Nanobody variants against a ribosomal subunit interface protein

The target was the ribosomal subunit interface protein from Candidatus Kuenenbacteria: MLSINYTYKNISERDKKFLQDYCLKKLDRFKVLMKRFREEECRLEVKAEAFATKAAYKVELIIHLPGNILMAKEDDHTIIEATDLAVDKLIIQLRKLISKNQ

The starting binder was this nanobody, numbered sequentially along the chain: QLQLVESGGGLVQAGGSMRLSCAASGTISIDGMGWHRQAPGKQRELVARVYNIFLIYDDSVKGRFTISRDNTKNTVYLQMNSLKVEDTAVYYCAAFRPAHRPYSGSRDYWGQGTQVTVSS

Nothing here was measured in a laboratory, and every structure and outcome is a computed prediction.

Trial 1 made the change N52Q in the binder's CDR2 loop, and the predicted outcome was a decline in binding. Asn52 had hydrogen-bonded to target Asp28 and rested against target Lys31. Glutamine offers the same amide one carbon farther out, so the extra reach may have spoiled a close fit, although the variant could not be placed reliably enough to tell. The starting design remained the current lead.

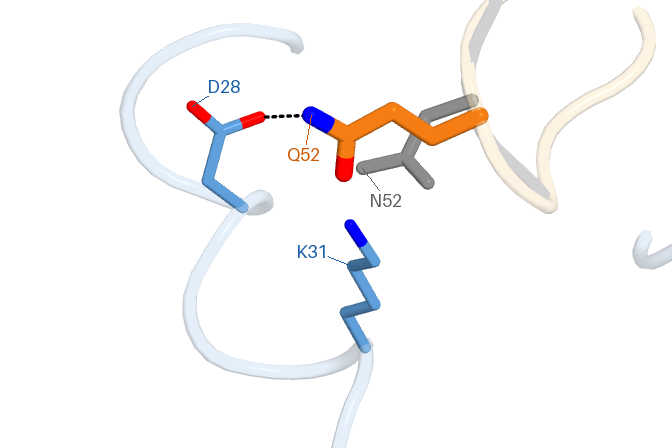
N52Q beside target Asp28 and Lys31, with the old side chain in gray, the new one in orange and target residues in blue. These views use one predicted model apiece and draw its polar contacts as dashes; only those that persist from model to model count as bonds in the text.

When trial 2 introduced A99R into CDR3, binding was predicted to weaken. Ala99 had only grazed target Asp21 and Lys25, and the variant had no dependable pose. An arginine might pair with the aspartate, but its bulk, or a positive charge near the lysine, perhaps cost more. The change was dropped.

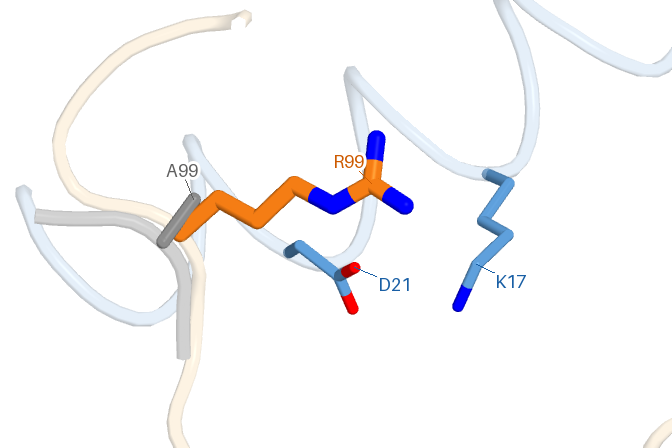
A99R with target Lys17 and Asp21.

In trial 3, the modelled grip of the CDR3 variant P98L tightened greatly. Pro98 had scarcely reached target Asp21 and Lys25, whereas Leu98 lay against both and against target Leu24. The longer nonpolar side chain probably filled space along this helix, covering the target leucine and the carbon stem of the lysine. Elsewhere, binder Ser106 gained a hydrogen bond to target Lys17, and binder His100 lost contact with target Lys25. This variant became the current lead.

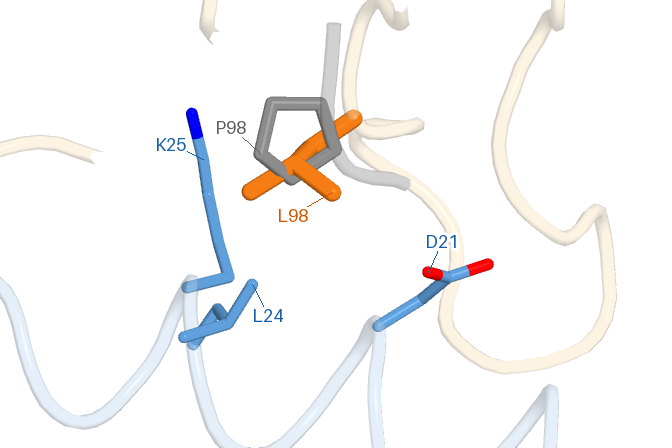
P98L with target Asp21, Leu24 and Lys25.

Trial 4 made the change G105R in CDR3, and predicted binding was essentially unaltered. Gly105 had brushed target Phe18 and Asp21, while the arginine found no lasting partner. Binder Ser106 settled against target Asp21 but lost its bond to target Lys17, and binder Pro102 and Tyr103 parted from target Tyr22 and Phe18, respectively. The loop seemed to accommodate arginine without profiting from it, and Gly105 was kept.

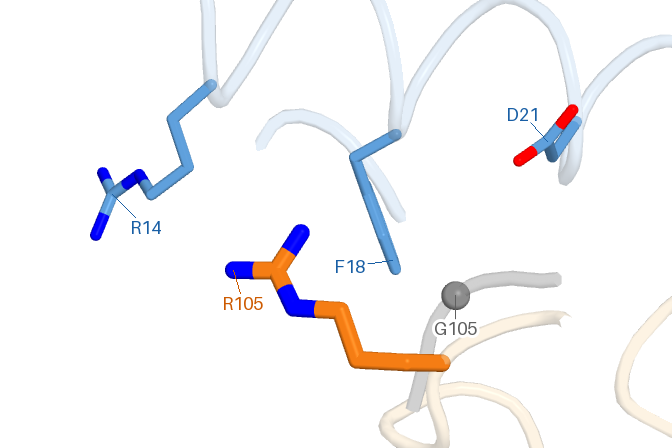
G105R with target Arg14, Phe18 and Asp21.

When trial 5 introduced Y51G in CDR2 together with Y103V in CDR3, binding was predicted to weaken sharply. Tyr51 had leaned on target Leu24 and Asp28, hydrogen-bonding to the latter, and Tyr103 had lain against target Phe18 and Ile80. No trustworthy pose emerged. Removing large rings from both loops plausibly took away too much contact surface, but the loss could not be divided between the changes, and neither was kept.

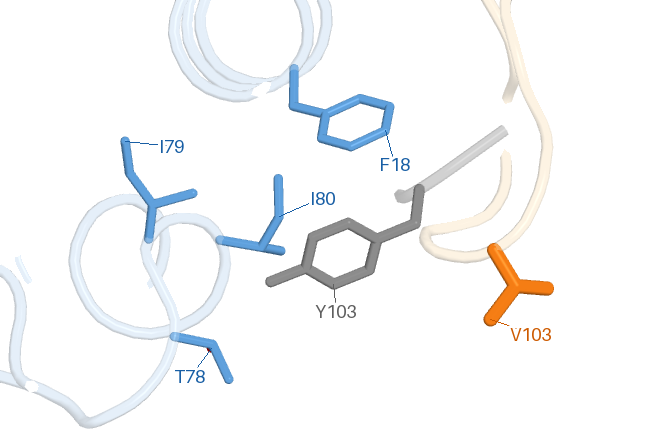
Y103V, laid onto the earlier design's pose, with target Phe18, Thr78, Ile79 and Ile80.

In trial 6, the computed grip of the Y51K variant neither tightened nor loosened. Binder Lys51 still touched target Leu24, and it replaced the tyrosine's hydrogen bond to target Asp28 with a salt bridge. A carbon chain ending in a group that could engage the aspartate apparently served as well as the aromatic ring. With nothing gained, the current lead kept Tyr51.

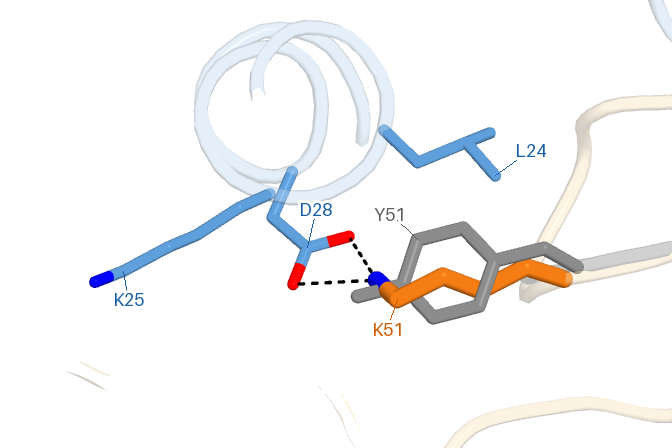
Y51K with target Leu24, Lys25 and Asp28.

Trial 7 made the change F54L in CDR2, and the predicted result was a steep decline in binding. Phe54 had nestled among target Leu2, Ile4, Leu24 and Leu27, a hydrophobic patch where a strand meets a helix. Leucine is also hydrophobic but is smaller, and it may have left that space underfilled. The variant could not be positioned with confidence and was set aside.

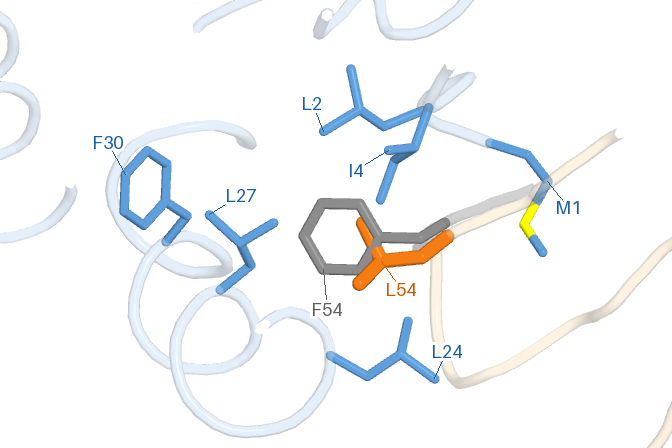
F54L with target Leu2, Ile4, Leu24, Leu27 and Phe30.

When trial 8 introduced F54I, binding was expected to become much weaker, and again no reliable pose was found. Isoleucine has about the volume of leucine but branches closer to the backbone. Since both fared badly, the target's patch seemed to require the size or flat shape of the ring as well as its hydrophobicity. Binder Phe54 stayed.

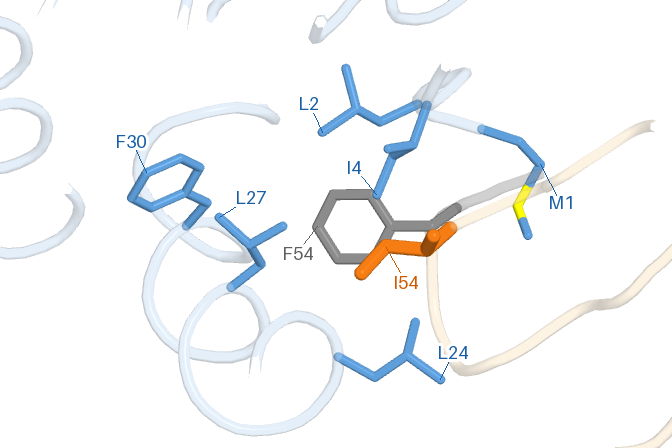
F54I with target Leu2, Ile4, Leu24, Leu27 and Phe30.

In trial 9, a variant carrying R49K and Y51R in CDR2 had a looser modelled grip. Arg49 had formed a salt bridge with target Asp21, despite lying near the positive target Lys17, while Lys49 only skimmed target Gln20 and Leu24. Arg51 kept the contact with target Leu24, hydrogen-bonded to its backbone and formed a salt bridge with target Asp28. Binder Val50 met target Met1, and binder Asn52 left target Lys31. The lost bridge may have outweighed the gains, but neither change was tested alone, and both were discarded.

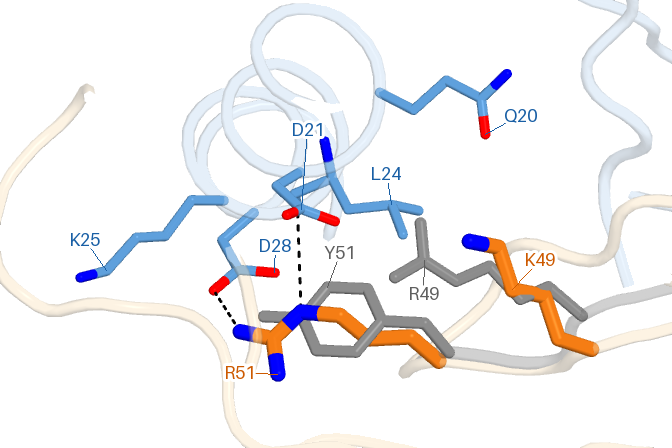
Y51R and R49K with target Gln20, Asp21, Leu24, Lys25 and Asp28.

Trial 10 made the change Y103G, and computed binding declined. The binder's tyrosine had rested on target Phe18 and Ile80, whereas glycine made only faint contact with Phe18. Binder Phe54 picked up target Phe30, evidently without making up the difference. Lost surface or a more mobile CDR3 could have been responsible, and the current lead was unchanged.

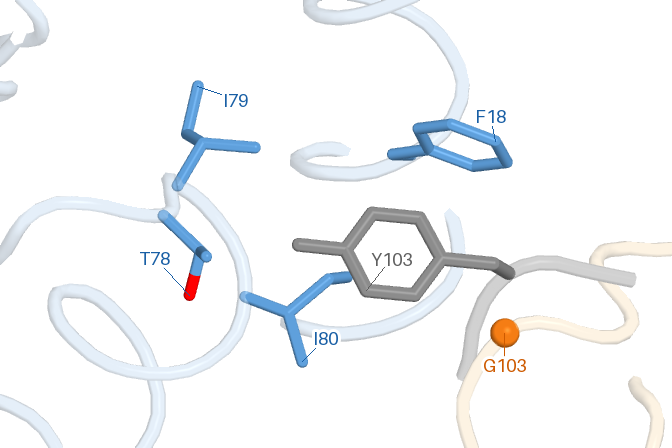
Y103G with target Phe18, Thr78, Ile79 and Ile80.

When trial 11 introduced Y103E, binding was predicted to stay about the same. Glutamate hardly touched target Phe18 and Ile80, so the contacts did not explain why it was tolerated when glycine was not. Close packing at this binder position was apparently dispensable in some variants. Tyr103 was retained.

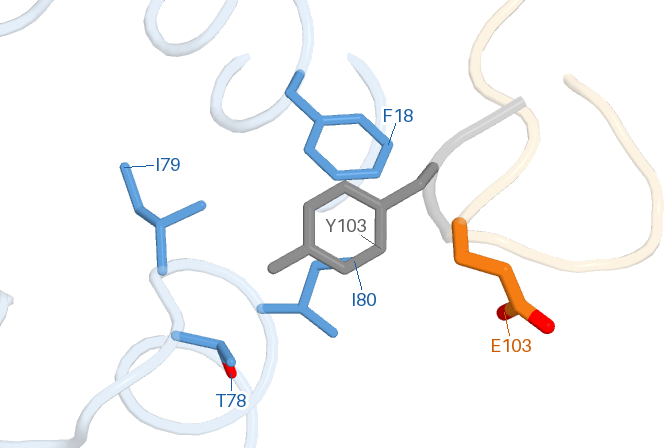
Y103E with target Phe18, Thr78, Ile79 and Ile80.

In trial 12, with L55V in CDR2 and H100D in CDR3, the predicted grip tightened. Val55 preserved the backbone hydrogen bonds to target Leu2 and Ile4 and the contact with target Met1, and it also reached target Ser3. His100 had lacked a steady partner, but Asp100 formed a salt bridge with target Lys25. Binder Val50 and Phe54 gained contacts with target Met1 and Phe30, respectively. Valine's preference for strands and the new charge pair were both plausible contributors, and the changes went forward together in the current lead.

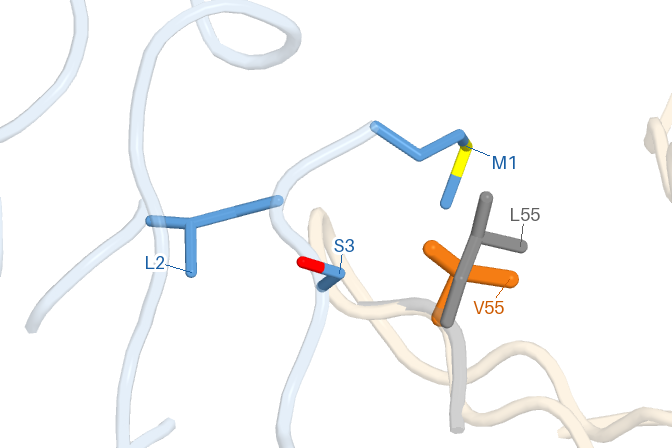
L55V with target Met1, Leu2 and Ser3.

Trial 13 made the changes R49N and V55I, and the modelled outcome was a decline in binding. Ile55 reproduced the valine's contacts along the target strand, including the backbone hydrogen bonds. The short, neutral Asn49 lost the salt bridge to target Asp21 and found no stable replacement. That made binder position 49 the likelier cause, though the pairing left it unproven. Neither change was adopted.

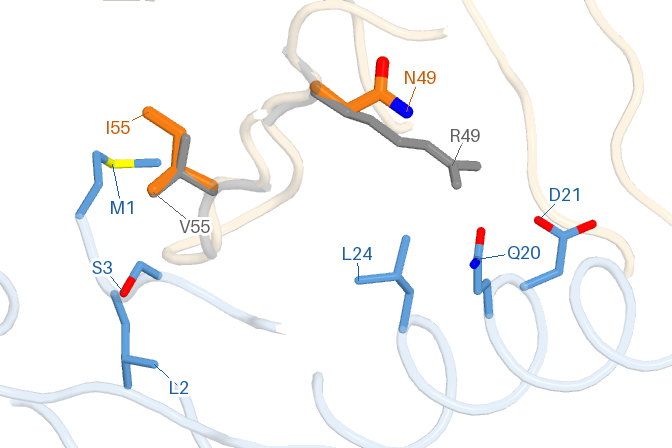
V55I and R49N with target Met1, Leu2, Ser3, Gln20, Asp21 and Leu24.

When trial 14 introduced I53A and I56E into CDR2, binding was predicted to weaken severely. Ile53 had bonded through its backbone to target Leu2 while lying against target Lys31, Met34 and Glu39, and Ile56 had covered target Ile4 and Tyr6. Alanine offers much less nonpolar surface, and glutamate is costly to bury beside hydrophobic residues. Either could have done the damage, and no dependable pose was available to distinguish them. Both isoleucines stayed.

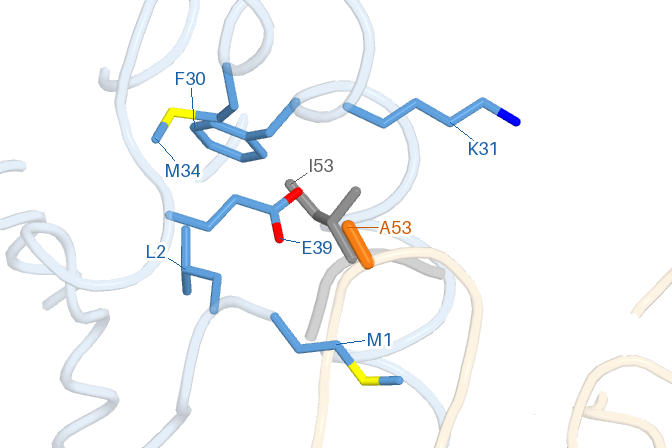
I53A with target Leu2, Lys31, Met34 and Glu39.

In trial 15, the variant combining R49N and L98V had a far looser computed grip. Asn49 again lacked the bridge to target Asp21, and Val98 touched target Lys25 without reaching Asp21 or Leu24. Binder Arg101 took up a salt bridge with target Asp21, but binder Asp100 lost its bridge to target Lys25, and binder Phe54 and Pro102 separated from target Phe30 and Ile80, respectively. The drop exceeded that of trial 13, which shared R49N, suggesting that shortening Leu98 added to the cost. The current lead stood.

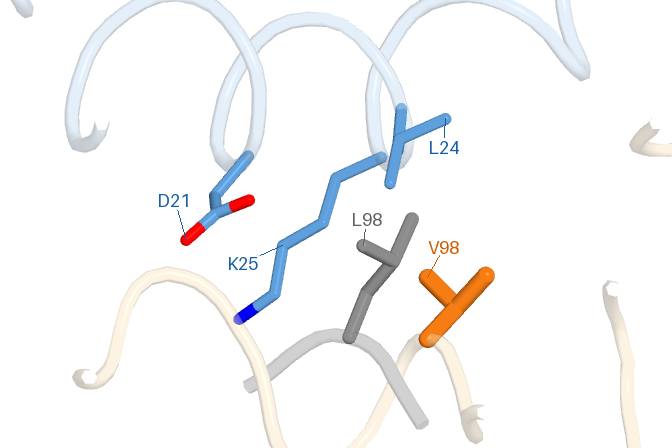
L98V with target Asp21, Leu24 and Lys25.

Trial 16 made the change S104G in CDR3, and the predicted outcome was an improvement in binding. Ser104 had made only glancing contact with target Phe18, and glycine had no persistent target contact, so direct interactions did not account for the gain. Glycine permits backbone angles that other residues disfavor and may have eased the loop's shape. The change joined the current lead.

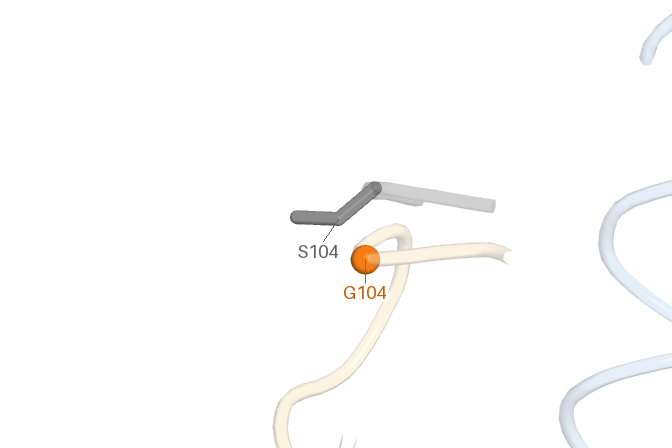
S104G, with no target residue close enough to be drawn.

When trial 17 introduced Y103F, binding was expected to weaken. Only a hydroxyl was removed, yet the ring no longer stayed against target Phe18 and Ile80. Target Lys17 also exchanged its hydrogen bond with binder Ser106 for a salt bridge with binder Asp108. Since glutamate had been tolerated and glycine had not, a polar tip may have mattered at position 103, though no partner for one was apparent. The tyrosine was kept.

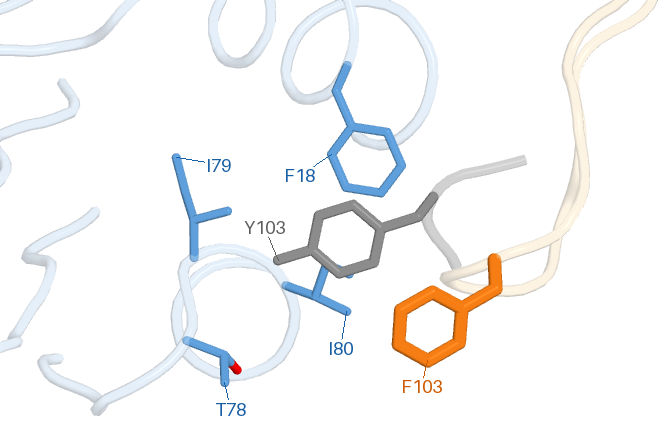
Y103F with target Phe18, Thr78, Ile79 and Ile80.

In trial 18, the modelled grip of the R49L variant loosened greatly. In the current lead, Arg49 paired with target Asp21 and lay against target Leu24, whereas leucine had no charge to offer and merely grazed Leu24. Binder Asp100 also lost its bridge to target Lys25, and binder Phe54 and Tyr103 came away from target Phe30 and Phe18, respectively. This single change showed the arginine's importance in the predictions and suggested that it helped seat both loops. Arg49 remained.

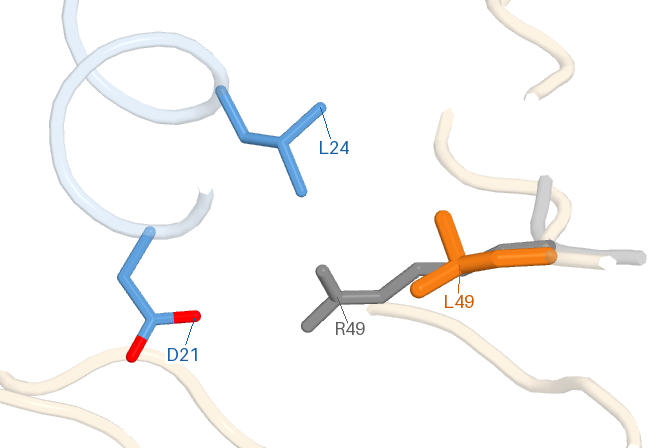
R49L with target Asp21 and Leu24.

Trial 19 made the changes N52K and Y103G, and predicted binding fell steeply. Lys52 turned the hydrogen bond with target Asp28 into a salt bridge but brought a positive charge close to target Lys31. Gly103 gave up target Ile80 and scarcely met target Phe18. Binder Asp108 gained a bridge to target Lys17, while binder Phe54 lost target Phe30. Y103G alone had cost less in an earlier background, hinting that the lysine added a penalty, perhaps through its length or charge repulsion. Neither change was kept.

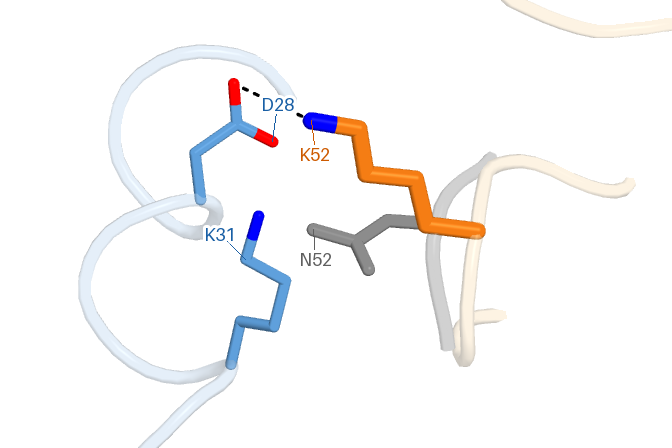
N52K with target Asp28 and Lys31.

The best design overall came from trial 16, carried L55V, P98L, H100D and S104G, and was predicted to bind far better than the start: QLQLVESGGGLVQAGGSMRLSCAASGTISIDGMGWHRQAPGKQRELVARVYNIFVIYDDSVKGRFTISRDNTKNTVYLQMNSLKVEDTAVYYCAAFRLADRPYGGSRDYWGQGTQVTVSS

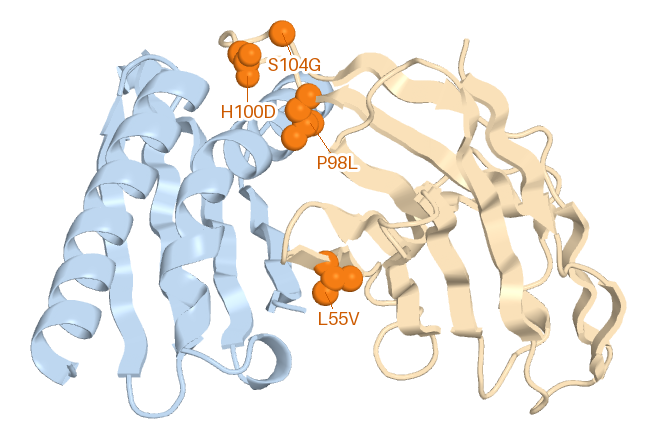
The whole final complex, with the target in pale blue, the binder in pale orange and side chains that differ from the start as orange spheres.

The predictions favored a binder whose CDR2 paired with the target's N-terminal strand through the backbones of positions 53 and 55, while Phe54 filled the hydrophobic patch of target Leu2, Ile4, Leu27 and Phe30. Nonpolar side chains at binder positions 53 and 56 appeared to support this arrangement, although they were only tested together. Along the target's helical face, the favored binder residues were Arg49 opposite Asp21, a compact Asn52 between Asp28 and Lys31, and tyrosine or lysine at 51 to span Leu24 and Asp28.

In CDR3, the clearest predicted gain came from a leucine at 98, long enough to reach target Leu24, and glycine at 104 helped for less certain reasons. Binder Asp100, facing target Lys25, was favored in combination with Val55, while position 103 accepted tyrosine or glutamate. The predictions argued against smaller aliphatic residues at binder position 54, giving up the arginine at 49, longer side chains at 52, arginine at 99, and glycine or phenylalanine at 103. A new salt bridge was no guarantee of stronger predicted binding, and the favored designs added contacts while preserving the strand pairing, the Phe54 packing and the Arg49 charge pair.